Substitutions in a nanobody against a Sulfolobales dinitrogenase iron-molybdenum cofactor biosynthesis domain-containing protein

The target protein: MRIAIPVTNGYVEGPGEALKVQIYEVEGQEYKLIEEYENPALKAMAVRGAHMLKSAIDRGVNAVIVAEMGPPGLRLLQNYKIKAYLAEGLDVKTAIEKFIKGELPELIKPTHEEHHHHHHYY

The starting nanobody, numbered sequentially rather than by an antibody scheme: EVQLVESGGGLVQPGGSLRLSCAASGFPFKRFSIAWFRQAPGKEREGVSGIRLSDGSTYYADSVKGRFTISSDNAKNTVYLQMNSLRPEDTAVYYCARRSSGRFGILNVDRYVYWGKGTLVTVSS

All structures and outcomes here are computed predictions, and none has been confirmed by experiment.

Design 1. Arg31Gly in CDR1 and Val109Pro in CDR3, made in the starting nanobody, are favored by the calculation. Arg31 lies against target Tyr11 and Gly89, which glycine only grazes, while Pro109 reaches target Tyr121 where valine has no stable contact. The nanobody shifts: Lys30 meets target Tyr11, and Arg52 and Ser54 gain hydrogen bonds to target Glu17 and Asn9, although Ser100 and Arg103 give up some contacts. Removing a long side chain may let CDR1 settle differently, or proline may steady CDR3. Both substitutions carry forward in the parent, the best design so far.

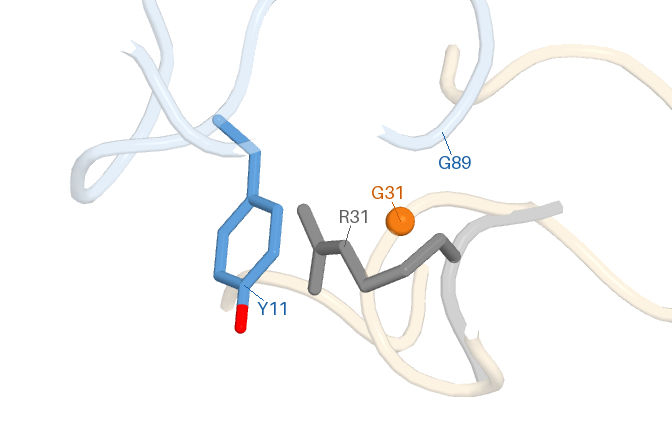
Arg31Gly beside target Tyr11 and Gly89, with the old side chain in gray, the new one in orange and target residues in blue. Throughout, dashed lines are the polar contacts of just the one model drawn; the text counts only contacts that most of the models share.

Design 2. The calculation strongly disfavors Gly31Arg in CDR1 with Phe104Trp in CDR3. Phe104 rests against target Glu17, Leu42 and Arg48. The larger tryptophan keeps the backbone hydrogen bond to Glu17 and adds a bond to the backbone of target Gly16, but loses Leu42. Arginine returns to target Tyr11, and the contacts that Lys30, Arg52 and Ser54 gained in design 1 disappear. Either substitution could be responsible, and the parent stays.

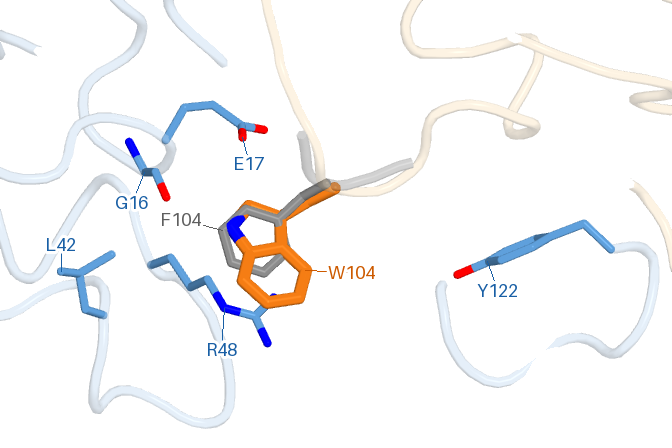
Phe104Trp with target Gly16, Glu17, Leu42, Arg48 and Tyr122.

Design 3. Leu107Met and Arg111Val, both in CDR3, are strongly disfavored. Arg111 forms salt bridges with target Glu17 and Glu68, which a short, uncharged valine cannot replace. Methionine only brushes target Tyr121 and Tyr122, the rings that leucine leans on, and Ser100 trades its hydrogen bond to target Glu88 for one to Glu68. Losing a positive charge between two carboxylates is a likely cost, though the looser packing may contribute.

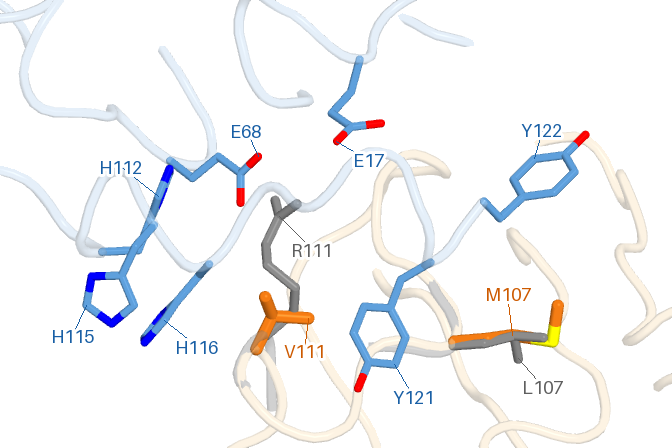
Arg111Val and Leu107Met with target residues including Glu17, Glu68, Tyr121 and Tyr122.

Design 4. Asp55Leu in CDR2 and Ser101Thr in CDR3 together are heavily disfavored by the calculation. Leucine touches target Thr8 as aspartate does, and threonine preserves serine's hydrogen bond and packing with target Glu13. Elsewhere, Ser100 gains a bond to the backbone of target Ala67, and Phe104 loses target Leu42. These modest differences do not explain so large a drop.

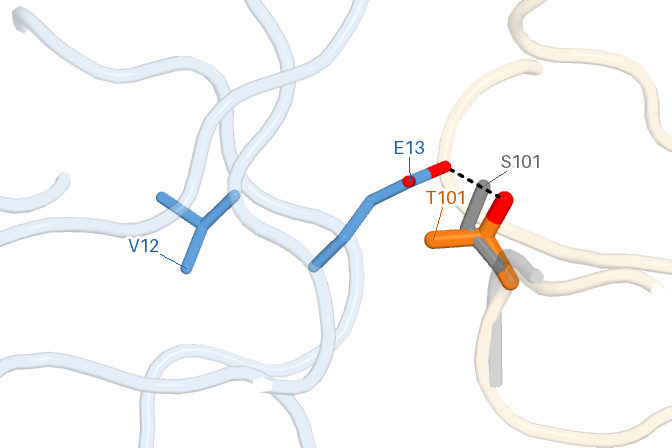
Ser101Thr beside target Val12 and Glu13.

Design 5. With Ser101Ala and Asn108Ser in CDR3, the design is disfavored, though not drastically. Alanine still touches target Glu13 but has no hydroxyl to donate to it, and the shorter serine at 108 loses asparagine's contact with target Tyr121. New hydrogen bonds from Ser54 to target Glu13 and from Asp110 to target His115 apparently fail to compensate. The parent is retained.

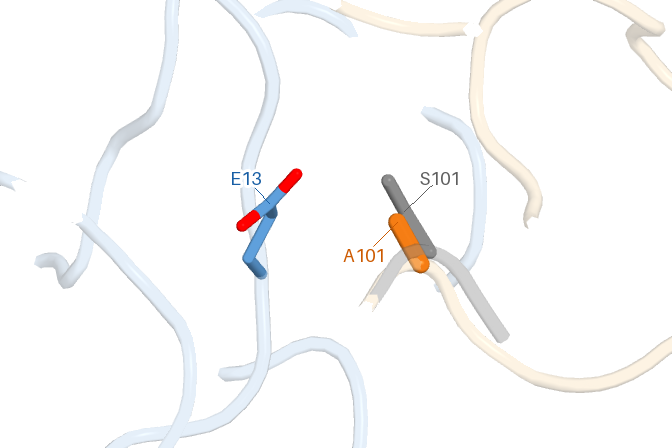
Ser101Ala beside target Glu13.

Design 6. Arg52Phe in CDR2, paired with Arg99Asn in CDR3, is strongly disfavored. In the parent, Arg52 makes a salt bridge with target Glu13 and a hydrogen bond to the backbone of Glu17, while Arg99 bridges target Glu17 and Glu68. The variant has no reliable predicted placement, so its contacts are unknown. Removing two positive charges that face an acidic surface is a plausible cause.

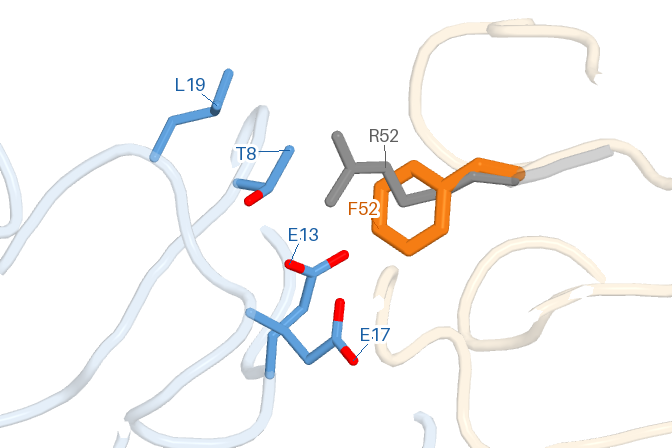
Arg52Phe laid onto the parent's pose, with target Thr8, Glu13, Glu17 and Leu19.

Design 7. The calculation comes down firmly against Arg103Pro with Phe104Leu in CDR3. Both parent residues use their backbones to hydrogen bond with target Glu17, and the phenyl ring also covers target Leu42 and Arg48. The variant cannot be positioned with confidence. Proline lacks an amide hydrogen and restricts the backbone, so it may disrupt this pairing, while leucine offers less surface than the ring.

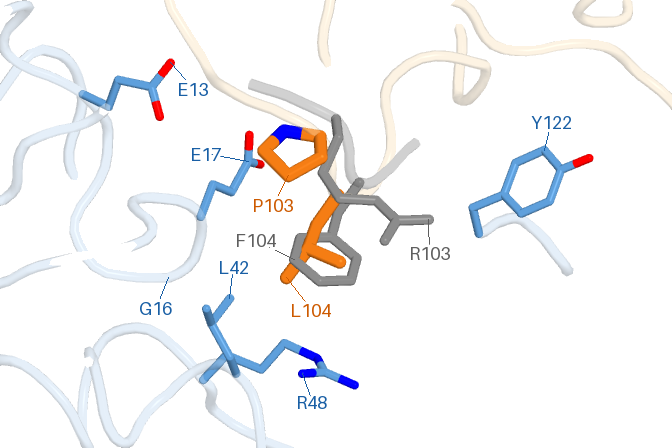
Phe104Leu and Arg103Pro with target residues including Glu13, Glu17, Leu42 and Arg48.

Design 8. Phe32Gln in CDR1 and Ser54Gln in CDR2 are disfavored by a wide margin. Phe32 lies over target Glu88 and Gly89, whereas the flexible, polar glutamine hardly reaches Gly89. At 54, serine's Tyr11 contact and backbone bond to Asn9 on the target give way to glutamine's contact with Thr8 and hydrogen bonds to Asn9 and Glu13. Arg52, Asp55 and Ser100 each lose an interaction. The new polar contacts may be poor compensation for these losses and for a flat ring against the target loop.

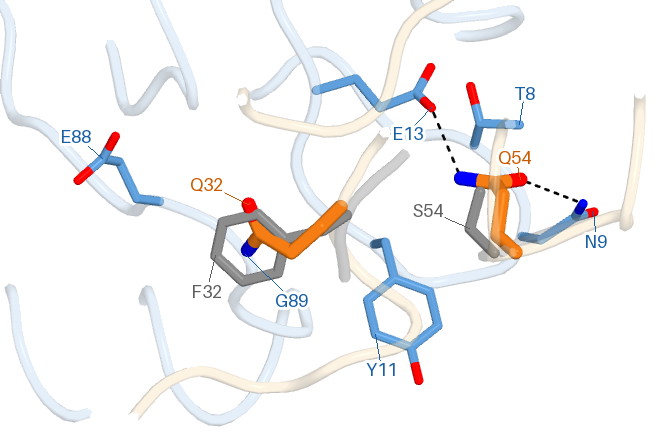
Ser54Gln and Phe32Gln with target Thr8, Asn9, Tyr11, Glu13, Glu88 and Gly89.

Design 9. Combining Ser54Leu in CDR2 with Arg99Ile in CDR3 gives a strongly disfavored design. Leucine keeps the backbone bond to target Asn9 and extends the packing from Tyr11 to Thr8 and Glu13, but neighboring Lys30, Arg52 and Asp55 lose contacts. Isoleucine finds no lasting partner in place of Arg99's salt bridges to target Glu17 and Glu68. Together with design 6, this suggests that the charge at 99 matters, although neither design isolates it.

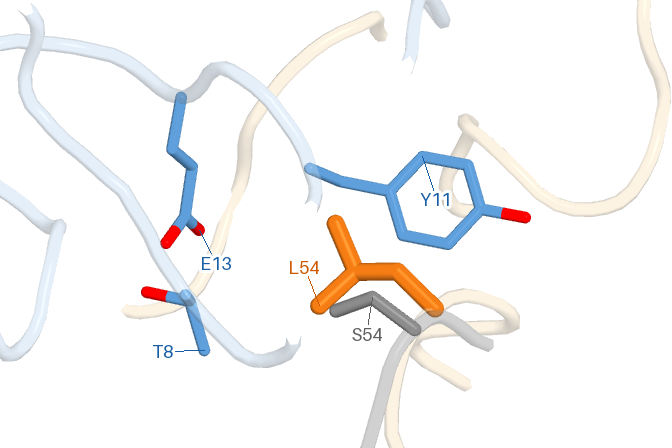
Ser54Leu with target Thr8, Tyr11 and Glu13.

Design 10. Gly31Arg in CDR1, this time with Phe104Leu in CDR3, is sharply disfavored by the calculation. Arginine touches target Tyr11 and Gly89 and hydrogen bonds to Tyr11, but the nanobody shifts, and Lys30, Arg52 and Ser54 lose the same contacts as in design 2. Leu104 keeps target Glu17 and Arg48 yet, like tryptophan, misses Leu42. Phenylalanine may fit this patch better than either, but the shared Gly31Arg could also account for both results.

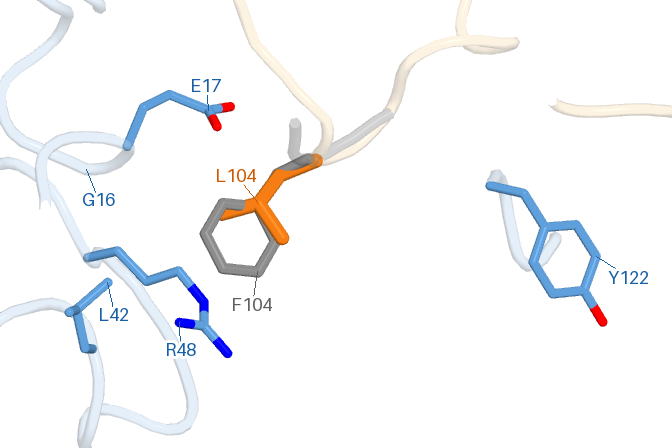
Phe104Leu with target Gly16, Glu17, Leu42, Arg48 and Tyr122.

Design 11. The calculation strongly disfavors Gly31Glu in CDR1 with Tyr59Thr in CDR2. In the parent, Gly31 skims target Tyr11 and Gly89, and Tyr59 rests against target Tyr122. No dependable pose emerges for the variant. Glutamate would add bulk and negative charge near target Glu88 and Asp91, and threonine removes an aromatic contact, so either could be at fault.

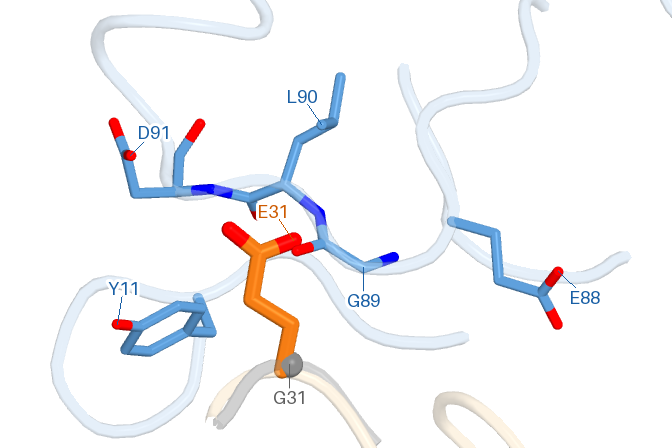
Gly31Glu laid onto the parent's pose, with target Tyr11, Glu88, Gly89, Leu90 and Asp91.

Design 12. Asp55Pro in CDR2 plus Gly105Glu in CDR3 is also heavily disfavored. The parent's Asp55 touches target Thr8, and Gly105 only just reaches target Tyr122. The variant's placement is too uncertain to read contacts from. Proline might distort the CDR2 turn, or the long glutamate might fit poorly, but the parent's light contacts do not settle the question.

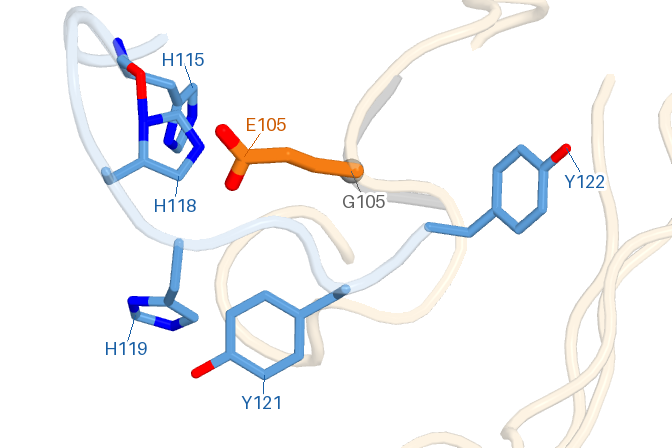
Gly105Glu laid onto the parent's pose, with target His115, His118, His119, Tyr121 and Tyr122.

Design 13. Two CDR3 substitutions, Gly102Asn and Asn108Phe, are together strongly disfavored. Gly102 passes lightly over target Glu13 and Glu17, and Asn108 lies against target Tyr121. The prediction gives no trustworthy arrangement for the variant. Glycine may supply a tight fit or backbone shape that the loop needs between Ser101 and Arg103, though the bulky ring at 108 could also interfere.

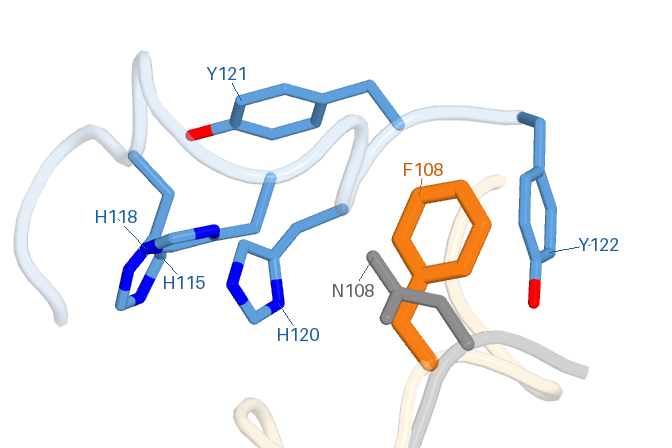
Asn108Phe with target His115, His118, His120, Tyr121 and Tyr122.

Design 14. Gly105Asp and Val113Lys, both in CDR3, are favored by the calculation. Lysine hydrogen bonds to the backbone of target Thr111, where the parent's valine has no stable contact. Aspartate, like glycine, merely grazes target Tyr122, and Asn108 and Pro109 let go of target Tyr121. The long, positive lysine is a plausible source of the gain, but it is not tested alone. Evidently an acid can be tolerated at 105, so design 12 cannot simply be blamed on charge. This design becomes the parent.

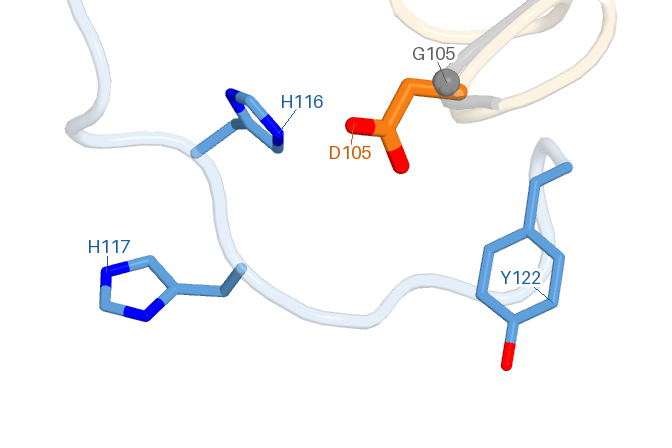
Gly105Asp with target His116, His117 and Tyr122.

Design 15. Gly102Pro with Asn108Leu in CDR3 is disfavored by a large margin. In the new parent, Gly102 still skims target Glu13 and Glu17, while Asn108 has no consistent partner. As in design 13, the variant cannot be docked convincingly. This again hints at a need for glycine at 102, but both designs also put a hydrophobic residue at 108, which could alter the loop's shape.

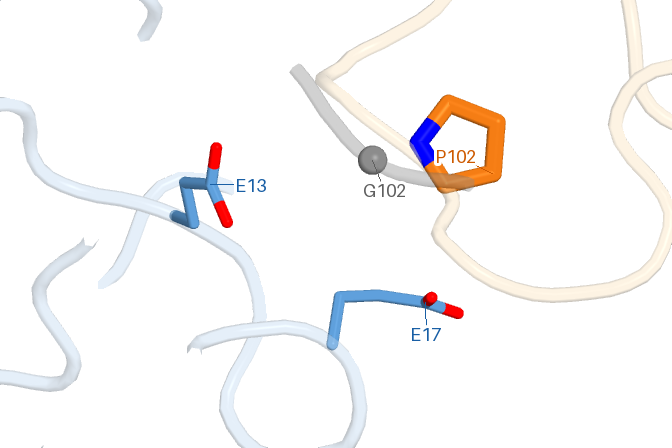
Gly102Pro beside target Glu13 and Glu17.

Design 16. The calculation favors Ser33Val in CDR1 with Ser57Ile in CDR2. Neither position holds a stable target contact before or after, so the effect appears indirect, perhaps through branched side chains supporting the loops. Asp55 gains a hydrogen bond to target Asn9, Arg103 meets target Leu19, and Arg111 meets target His115. Meanwhile Arg52 loses its bonds to target Glu13 and Glu17, and Ser54 its bond to Asn9, so those interactions seem dispensable here. Both substitutions join the parent.

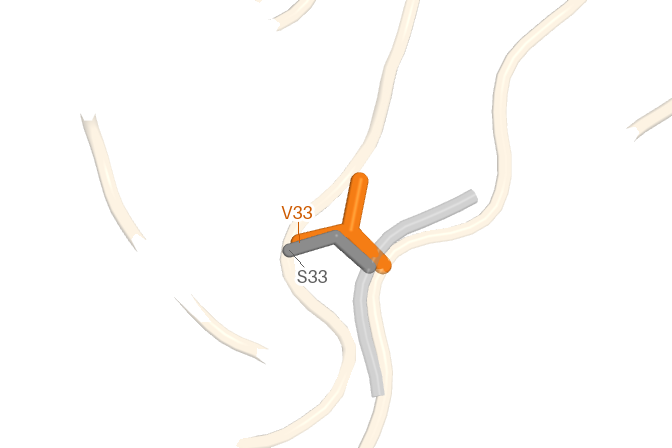
Ser33Val, with no target residue close enough to be drawn.

Design 17. Ser100Arg and Arg103Val in CDR3 are strongly disfavored. In the parent, Ser100 fits against target Glu88 and hydrogen bonds to it. Arg103 forms a salt bridge with target Glu13, hydrogen bonds to Thr8 and Glu17, and touches Leu19. The variant yields no credible pose. Valine could not reproduce that side-chain network, and arginine may be too large for position 100 despite the acids nearby.

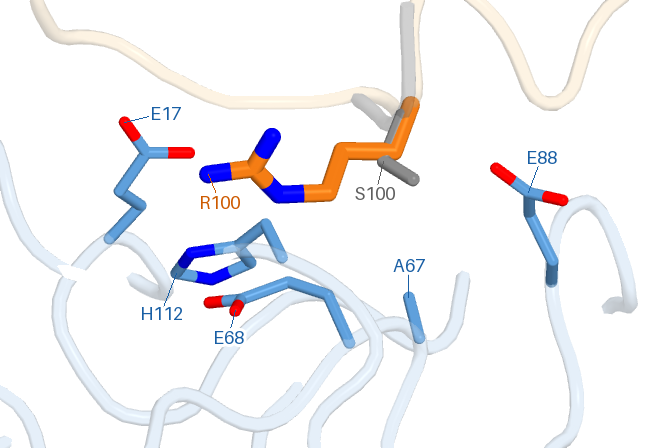
Ser100Arg with target Glu17, Ala67, Glu68, Glu88 and His112.

Design 18. Phe32His in CDR1 with Gly102Arg in CDR3 is heavily disfavored by the calculation, and the parent stands. Phe32 covers target Glu88 and Gly89, and Gly102 lightly touches target Glu13 and Glu17. The variant's position is unresolved. Histidine is smaller and more polar than phenylalanine, and arginine's suitable charge may not make up for its bulk at 102. This pairing differs from designs 13 and 15 in leaving Asn108 intact, which adds some weight to the case for glycine.

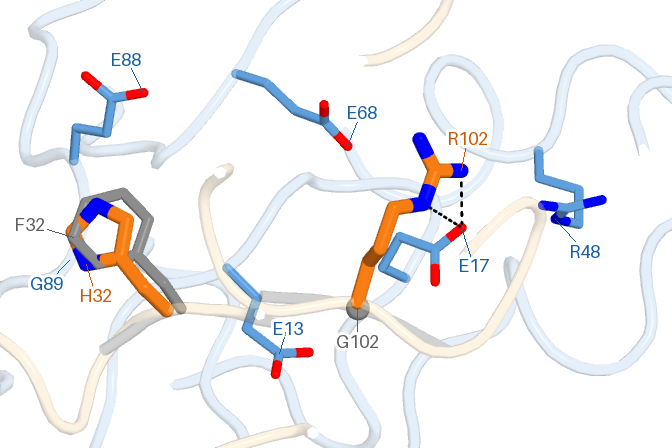
Gly102Arg and Phe32His with target Glu13, Glu17, Arg48, Glu68, Glu88 and Gly89.

The best design overall is design 16, which carries Arg31Gly, Ser33Val, Ser57Ile, Gly105Asp, Val109Pro and Val113Lys. The calculation strongly favors it over the starting nanobody and predicts its interface with confidence.

Its sequence is: EVQLVESGGGLVQPGGSLRLSCAASGFPFKGFVIAWFRQAPGKEREGVSGIRLSDGITYYADSVKGRFTISSDNAKNTVYLQMNSLRPEDTAVYYCARRSSGRFDILNPDRYKYWGKGTLVTVSS

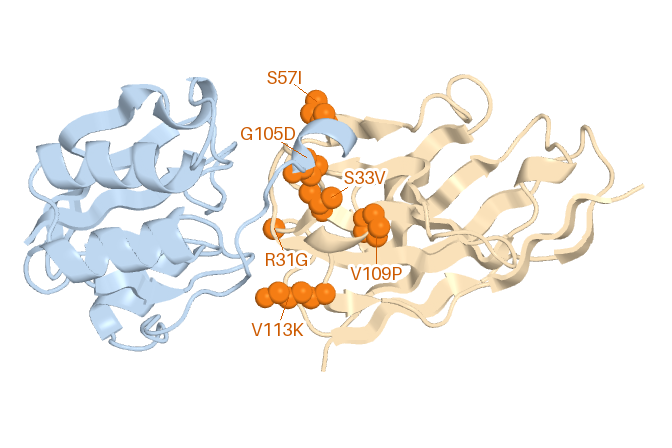
The whole final complex, with the target in pale blue, the nanobody in pale orange and the side chains that differ from the start as orange spheres.

The predictions favor a binder that meets this target's acidic loops with a positively charged CDR3. Arg98 pairs with target Glu88, Arg99 with Glu17, Arg103 with Glu13, and Arg111 with Glu17 and Glu68, while Lys113 reaches the backbone of target Thr111. Among these charges the preferred residues are small: serines at 100 and 101 hydrogen bond to target Glu88 and Glu13, and glycine follows at 102. The backbone at 103 and 104 holds target Glu17.

Phenylalanine is preferred at 104, against target Leu42 and Arg48, and at 32, against target Glu88 and Gly89. Around the edge, Pro28 touches target Gly89, Lys30 and Ser54 meet target Tyr11, and Asp55 bonds to target Asn9. Glycine at 31 and branched hydrophobic residues at 33 and 57 accompany predicted gains with little direct contact.

The predictions argue against removing the arginines at 99, 103 or 111, replacing either phenylalanine, or enlarging positions 31, 54 and 100 to 102. Every substitution is tested as one of a pair, so these preferences are inferences, best supported where the same pattern recurs with different partners.